Substitutions in a nanobody designed against ribosome-binding factor A

The target is ribosome-binding factor A from Myxococcota, with this sequence: MSEGRRARRVAELLRMHVTQLIARELGDPSLDALVITTVDVPDDLSIARIGVRLMVGDDDDKARKRSLRSLHRASGRLRRMLAPRLELRRVPELSFSYDTGHDAERRVEELLEEIHAESPED

The starting binder is a nanobody, numbered sequentially along its chain: QVQLQESGGGLVQAGGSLRLSCAASGTIISTNAMGWYRQAPGKERELVAGILVFGGTGYADSVKGRFTISRDNAKNTVYLQMNSLKPEDTAVYYCAVPDDPYYLYEGSKLYWGQGTQVTVSS

A model of the two together, with the target as the first chain:
Amino acid sequence: MSEGRRARRVAELLRMHVTQLIARELGDPSLDALVITTVDVPDDLSIARIGVRLMVGDDDDKARKRSLRSLHRASGRLRRMLAPRLELRRVPELSFSYDTGHDAERRVEELLEEIHAESPED
Amino acid sequence: QVQLQESGGGLVQAGGSLRLSCAASGTIISTNAMGWYRQAPGKERELVAGILVFGGTGYADSVKGRFTISRDNAKNTVYLQMNSLKPEDTAVYYCAVPDDPYYLYEGSKLYWGQGTQVTVSS
């Protein structure tokens, strides 16, 4: 109970602070339109799985990849800036992924593409 | 209650400019994301410009470079400056604010204005 409450509190703080840091500290135009849709933090606080999407509904793979590259490049800097805001000795690793799943059908199509790319015998 | 009132629409010739305004009450624009959507006859309503709670902006590809979203926190008003207008920009334009101040995406609960008509003649 208390571990789940701590993880949820960290997830809520991450959503707010990462949003603010992207907007005010990174200075990267590829991230200006980015919205954080989900933050999932396990009870051991080892990792924060952060779902993102561009607020405009275009399905442009180039824009998606550009934003994720920028976040991955900035992840170390983001963690350093998050440490004093979260008051944690060790900030979770940040794992960003693009949130494409509004429909189950879209998620199934994405999984099938990943499976075929990794395992051609299927 | 959240109320949004758009103004500034009208008839304009191709190549012209218009500035739309969205005055808000019942919410504070400086602490909330805001978006401009448009809907042409027979088409889906689409997000064309958004401004996030900490100032990041995003635009649909069809309007990027021509439209600029901004806000005046003292007047609790969001603007859409539309330059180089094309007949394809003809639509009813709506401003919207999400229920969650950090989320401006499809699937959020949105509060809508009544809309303002923009007609671009060739």

All structures and binding outcomes here were computed, and no affinity was measured.

Trial 1 made two substitutions in the starting design, G50F in CDR2 and Y103D in CDR3. Carrying both, the binder was predicted to attach less firmly. Its G50 had only grazed target M55, while its Y103 had rested against T37 on a target strand. The variant had no reliable pose, so its contacts were unknown. A ring in place of glycine may have been too bulky, or aspartate a poor replacement for an aromatic packing surface. The starting design remained the reference, the best design so far.

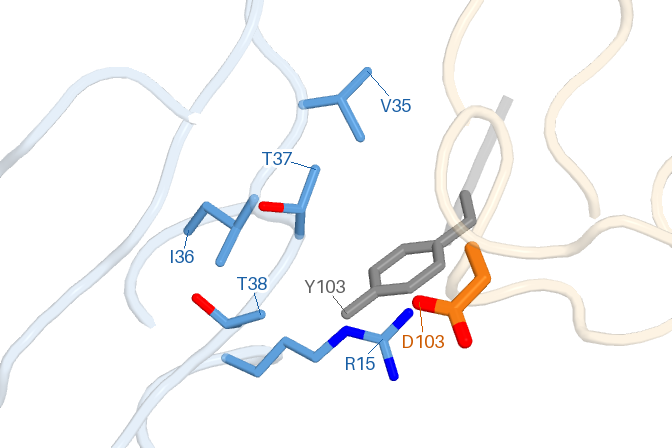
Y103D, overlaid on the reference pose near target R15, V35 and T37, with the old side chain gray, the new one orange and target residues blue. Dashes in these pictures mark polar contacts in a single prediction; the text goes by what most predictions agree on, which may be fewer bonds.

Trial 2 paired Y59D in CDR2 with Y103V, and the pair seemed to help predicted binding greatly. Binder position 59 just brushed target V56, whether as tyrosine or aspartate. At binder position 103, tyrosine had packed against target T37, whereas valine reached both V35 and T37. A short, branched, nonpolar side chain plausibly fitted this strand surface well, although the trial could not divide the credit. Both substitutions entered the reference.

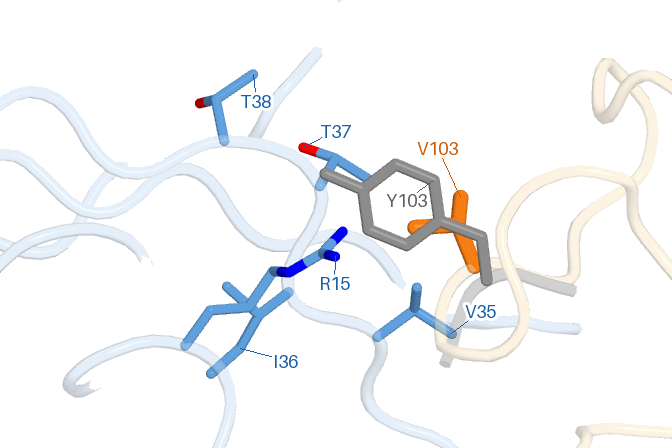
Y103V beside target V35, I36 and T37.

Trial 3 combined G50E and I51T in CDR2. Relative to the reference, they were predicted to disfavor complex formation strongly. Both original residues had lain at the edge of contact with target M55, and the variant could not be placed with confidence. Glutamate brought bulk and charge near a nonpolar side chain, while threonine removed hydrophobic volume that may have supported the binder's own fold. Either could have been responsible, and neither was kept.

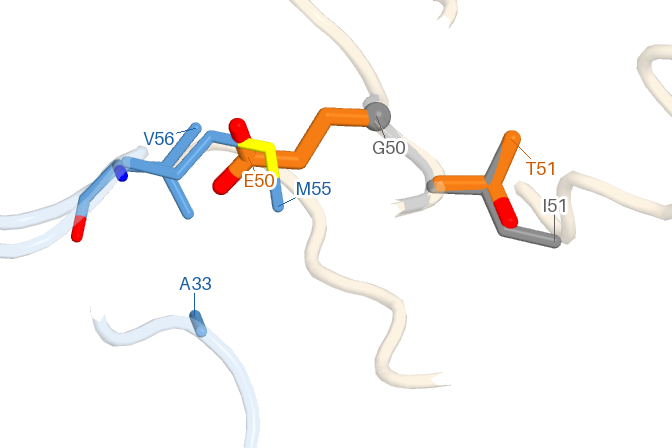
G50E and I51T, overlaid on the reference pose near target A33, M55 and V56.

Trial 4 tested L52V in CDR2, which appeared to impair modelled binding severely. The binder's leucine had sat against target A33, V35 and M55, a nonpolar patch spanning a strand and nearby loops. With valine, no dependable pose emerged. Valine is also hydrophobic, but it is one carbon shorter and branches closer to the backbone, so the patch probably required leucine's reach and shape. Leucine stayed.

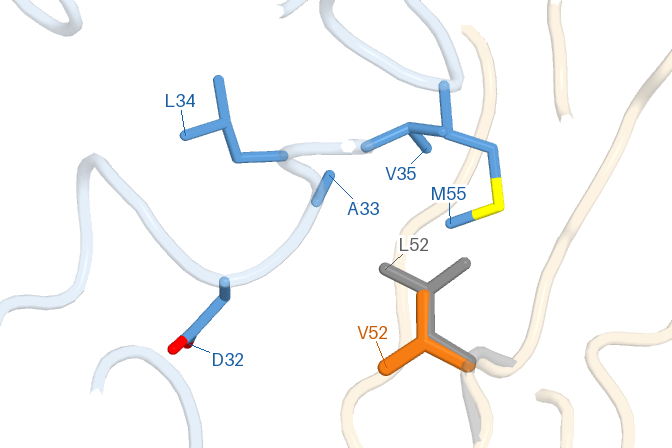
L52V, overlaid on the reference pose near target A33, V35 and M55.

In trial 5, introducing V103G into the binder decreased its predicted affinity. Valine had covered target V35 and T37, but glycine, having no side chain, only skimmed R15 and V35. Binder Y105 picked up a contact with target V35, while binder Y102 lost its contact with target T19. The likely cost was an unfilled space over the strand, perhaps with a looser CDR3, and the reference kept its valine.

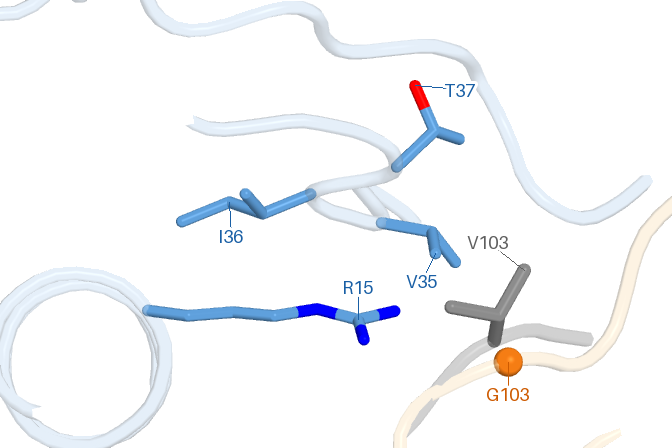
V103G near target R15, V35 and T37.

Trial 6 placed L104M in CDR3. With this substitution, the binder was expected to attach about as firmly as before. Leucine and methionine both packed against target M55. They are nonpolar and similar in size, which presumably let either do the job. Unlike the exchange at binder position 52, this conservative change was tolerated, but it offered no advantage and was not adopted.

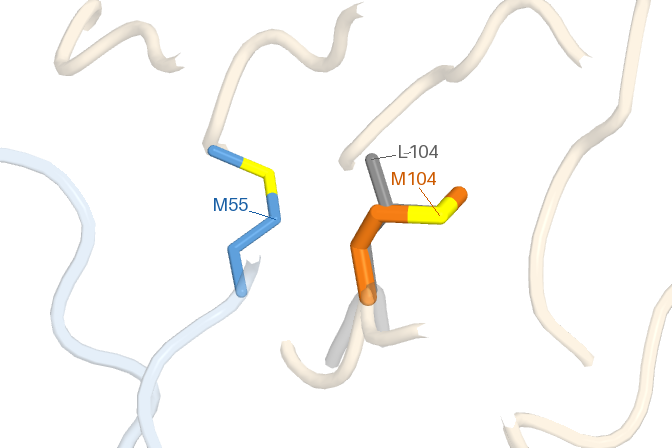
L104M beside target M55.

Trial 7 examined L110N, further along CDR3, and it seemed to help predicted binding. Neither leucine nor asparagine made a steady contact with the target, so the contacts did not explain the gain. An indirect effect on the loop's conformation was possible but not shown. N110 was carried into the reference.

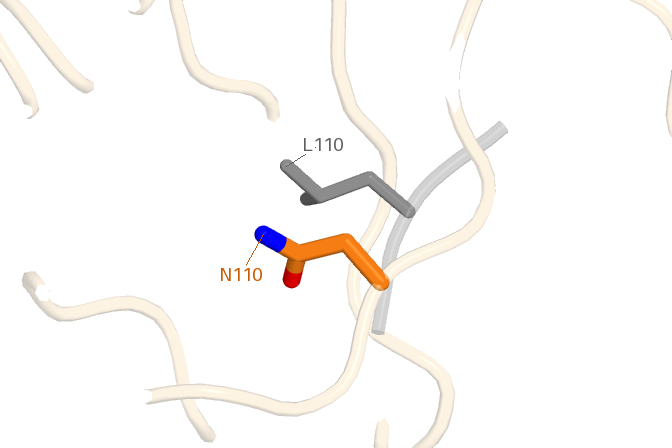
L110N, with no target residue close enough to be drawn.

Trial 8 restored the starting residue at one position through V103Y. Compared with the reference, this was predicted to disfavor complex formation. Tyrosine retained valine's contacts with target V35 and T37 and added R53, but the neighboring binder residue Y102 lost its packing against target R15 and T19. The larger ring may have nudged its neighbor off the helix, so a residue could gain a contact at the expense of the whole interface. Valine, which had now outperformed both glycine and tyrosine, was retained, and it had probably contributed to the gain in trial 2.

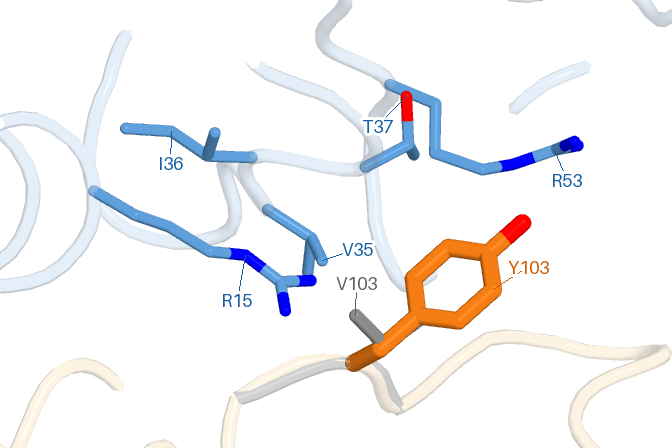
V103Y beside target V35, T37 and R53.

Trial 9 reversed a charge in CDR3 with E106R, which appeared to have little effect on modelled binding. Glutamate and arginine each made only glancing contact with target M55. Since opposite charges fared alike, this binder position was probably not involved in an important electrostatic interaction. The reference was unchanged.

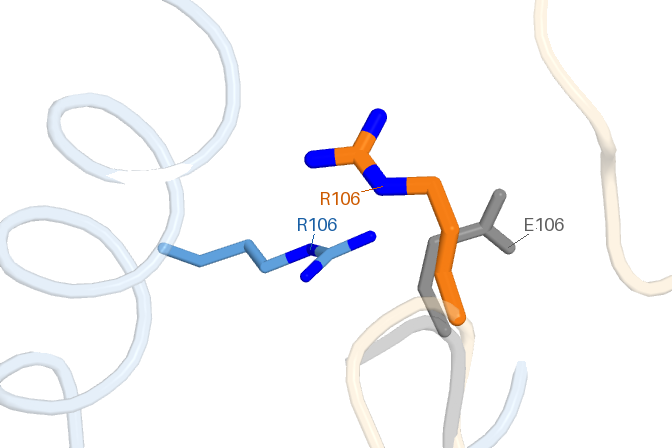
The binder's E106R near the target's own R106.

In trial 10, introducing G56K in CDR2 together with E106P increased the predicted affinity. Binder G56 had hardly reached target D32, whereas lysine packed against target A23 and D32 and formed a salt bridge with the latter. Lysine suited the site chemically, with a hydrocarbon stem for the alanine and a positive tip for the aspartate. Meanwhile, proline at binder position 106 replaced a marginal contact with target M55 by packing against D58, and it may have stiffened CDR3.

The gain came despite two lost contacts, binder L47 with target V56 and binder Y105 with target M55. Neither substitution was tested alone, so the credit belonged to the pair, and both joined the reference.

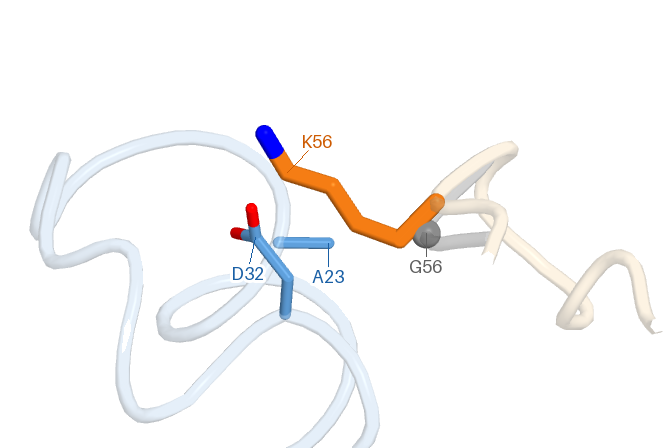
G56K beside target A23 and D32.

Trial 11 changed two aromatic residues, with F54H in CDR2 and Y105E in CDR3. The binder carrying them was predicted to attach far less firmly. Its F54 had lain against T19, Q20 and R24 on a target helix, and its Y105 against target R53. The variant's pose was too uncertain to interpret. Histidine is smaller and more polar than phenylalanine, and glutamate, although opposite in charge to arginine, lacks a flat ring to lay against it. Lost packing at either site could have explained the result, and both substitutions were dropped.

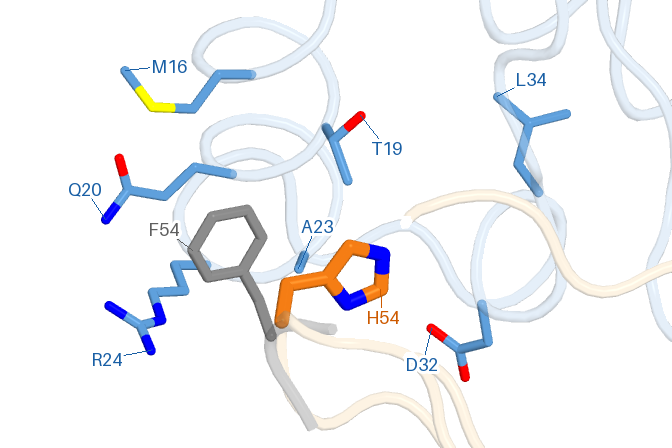
F54H, overlaid on the reference pose near target T19, Q20 and R24.

Trial 12 brought L52P and F54Q into CDR2, and together they seemed to hurt predicted binding badly. Of leucine's target partners A33, V35 and M55, proline kept only M55. Glutamine packed against target Q20 and hydrogen-bonded to it, but gave up phenylalanine's contacts with T19 and R24.

The changes spread further. Binder L47 shifted from target M55 to V56, binder K56 and Y102 lost their packing on target A23 and M16 respectively, and binder D61 came close to the like-charged target D58. One new hydrogen bond apparently could not make up for so much lost packing. The pair was discarded.

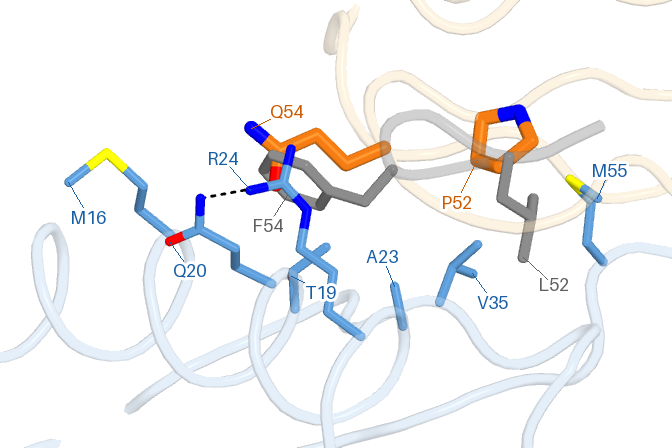
F54Q and L52P near target T19, Q20, R24, V35 and M55.

Trial 13 joined G50Q with Y102F in CDR3. Against the reference, the combination was predicted to disfavor complex formation sharply. Where glycine had scarcely met target M55, glutamine packed against M55 and V56 and hydrogen-bonded to the V56 backbone. Binder Y102 had spanned target R15, M16 and T19, but phenylalanine held only M16.

The whole pose shifted. Binder L47 moved from target M55 to V56, binder L52 lost target V35, binder K56 traded packing on target A23 for A33, and binder F54 gained target A23. Making room for glutamine may have displaced the binder, although removal of the tyrosine hydroxyl could also have mattered. Neither change was carried forward.

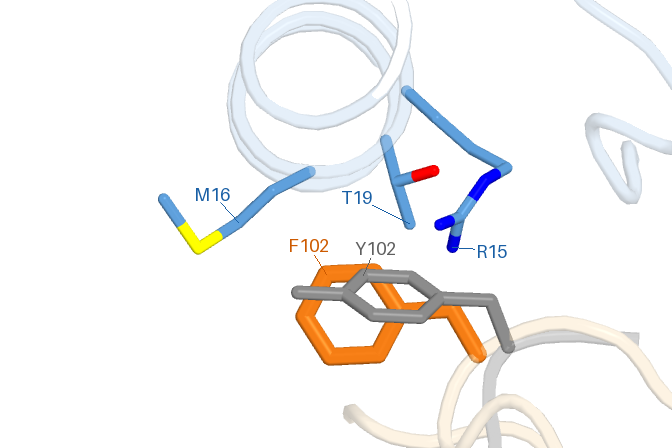
Y102F beside target R15, M16 and T19.

Trial 14 tested Y102R alone, and it appeared to impair modelled binding greatly. Tyrosine's packing against target R15, M16 and T19 disappeared, and the new arginine sat near the positive charge of R15. The substitution probably cost twice, by removing a ring that covered the helix and by adding repulsion. The reference kept Y102.

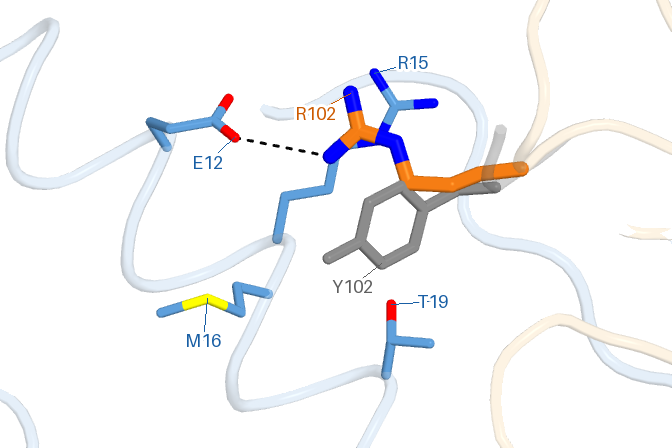
Y102R near target E12, R15, M16 and T19.

In trial 15, introducing D100F and Y105R into CDR3 greatly decreased the predicted affinity. Binder D100 had formed a salt bridge with target R15, and binder Y105 had packed against target R53. No trustworthy pose was found for the variant. Phenylalanine could not supply the negative charge, and arginine would have brought a positive one toward R53. Both were plausible penalties, but the trial could not separate them, and the reference stood.

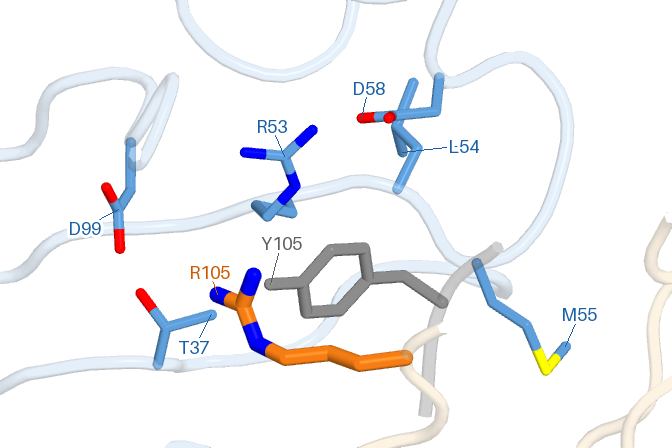
Y105R, overlaid on the reference pose near target T37, R53 and M55.

Trial 16 made the single substitution G50T, with which the binder was expected to attach much less firmly. Glycine's contact with target M55 had been minimal, yet threonine left the complex without a credible pose. This isolated a position at which phenylalanine, glutamate and glutamine had each appeared in a poorer variant. Glycine's value probably lay in taking up no room, or in permitting a particular backbone shape, and it was retained.

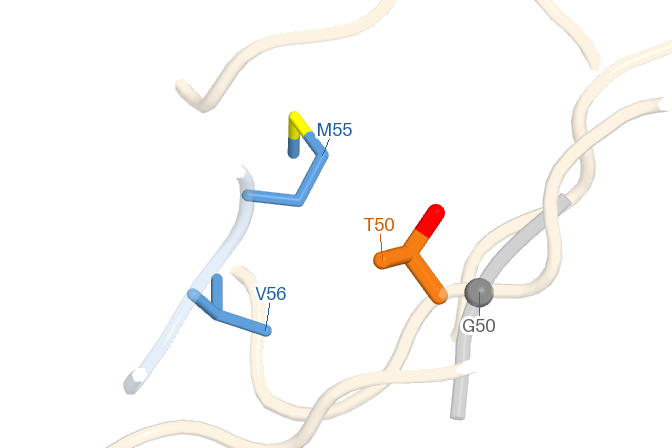
G50T, overlaid on the reference pose near target M55 and V56.

Trial 17 combined D59Q with Y102R, which together seemed to hurt predicted binding heavily. Glutamine, like aspartate, only brushed target V56, while binder L47 gained packing there. The arginine packed against target R15 this time, but the like charges remained close, and tyrosine's contacts with M16 and T19 were again missing. Y102R had caused a large predicted loss on its own, so it was the likely cause here too. Neither substitution was kept.

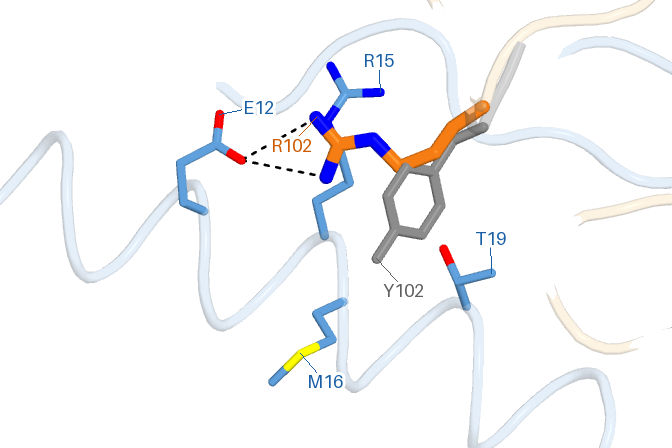
Y102R beside target E12, R15, M16 and T19.

Trial 18 tried D59H. Relative to the reference, it was predicted to leave complex formation essentially unaffected. Histidine stayed at the fringe of target V56, as tyrosine, aspartate and glutamine had, which suggested that the target made few demands on this binder position. Aspartate remained.

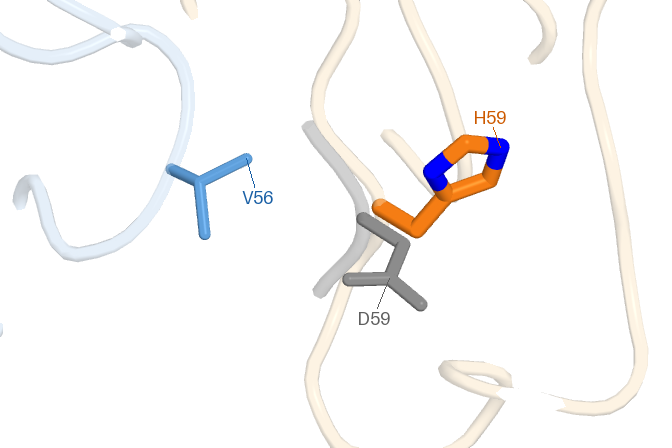
D59H near target V56.

The best design overall was the reference established in trial 10, carrying G56K, Y59D, Y103V, E106P and L110N. It had a confidently modelled interface and was predicted to bind far better than the starting design. Its sequence was: QVQLQESGGGLVQAGGSLRLSCAASGTIISTNAMGWYRQAPGKERELVAGILVFGKTGDADSVKGRFTISRDNAKNTVYLQMNSLKPEDTAVYYCAVPDDPYVLYPGSKNYWGQGTQVTVSS

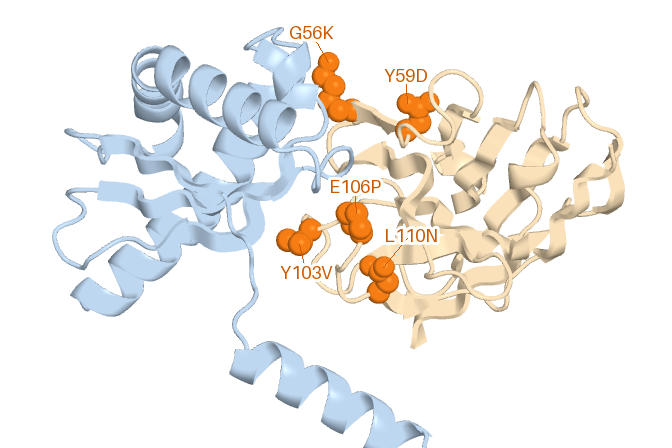
The whole final complex, with the target pale blue, the binder pale orange and side chains that differ from the start shown as orange spheres.

For the target's nonpolar patch of A33, V35 and M55, the predictions favored leucine at binder position 52, supported at M55 by framework L47 and by leucine or methionine at 104. The strand surface at target V35 and T37 was best served by a compact valine at binder position 103. Binder position 50 favored glycine, with every side chain tried there appearing in a poorer design.

Aromatic rings carried much of the remaining interface: binder Y102 against target R15, M16 and T19, binder F54 against target T19, Q20 and R24, and binder Y105 against target R53. Complementary charges accompanied them, with binder D100 meeting target R15 and binder K56 meeting target D32. The evidence for binder F54, D100, Y105, K56 and P106 came only from paired substitutions, and N110 was favored without any direct contact. Binder position 59 accepted aspartate or histidine, and position 106 accepted either charge.

The predictions argued against shortening binder L52, emptying or overfilling binder position 103, and placing a positive charge at binder position 102 beside target R15. They also disfavored variants that gained a local contact or hydrogen bond while disturbing the packing around it.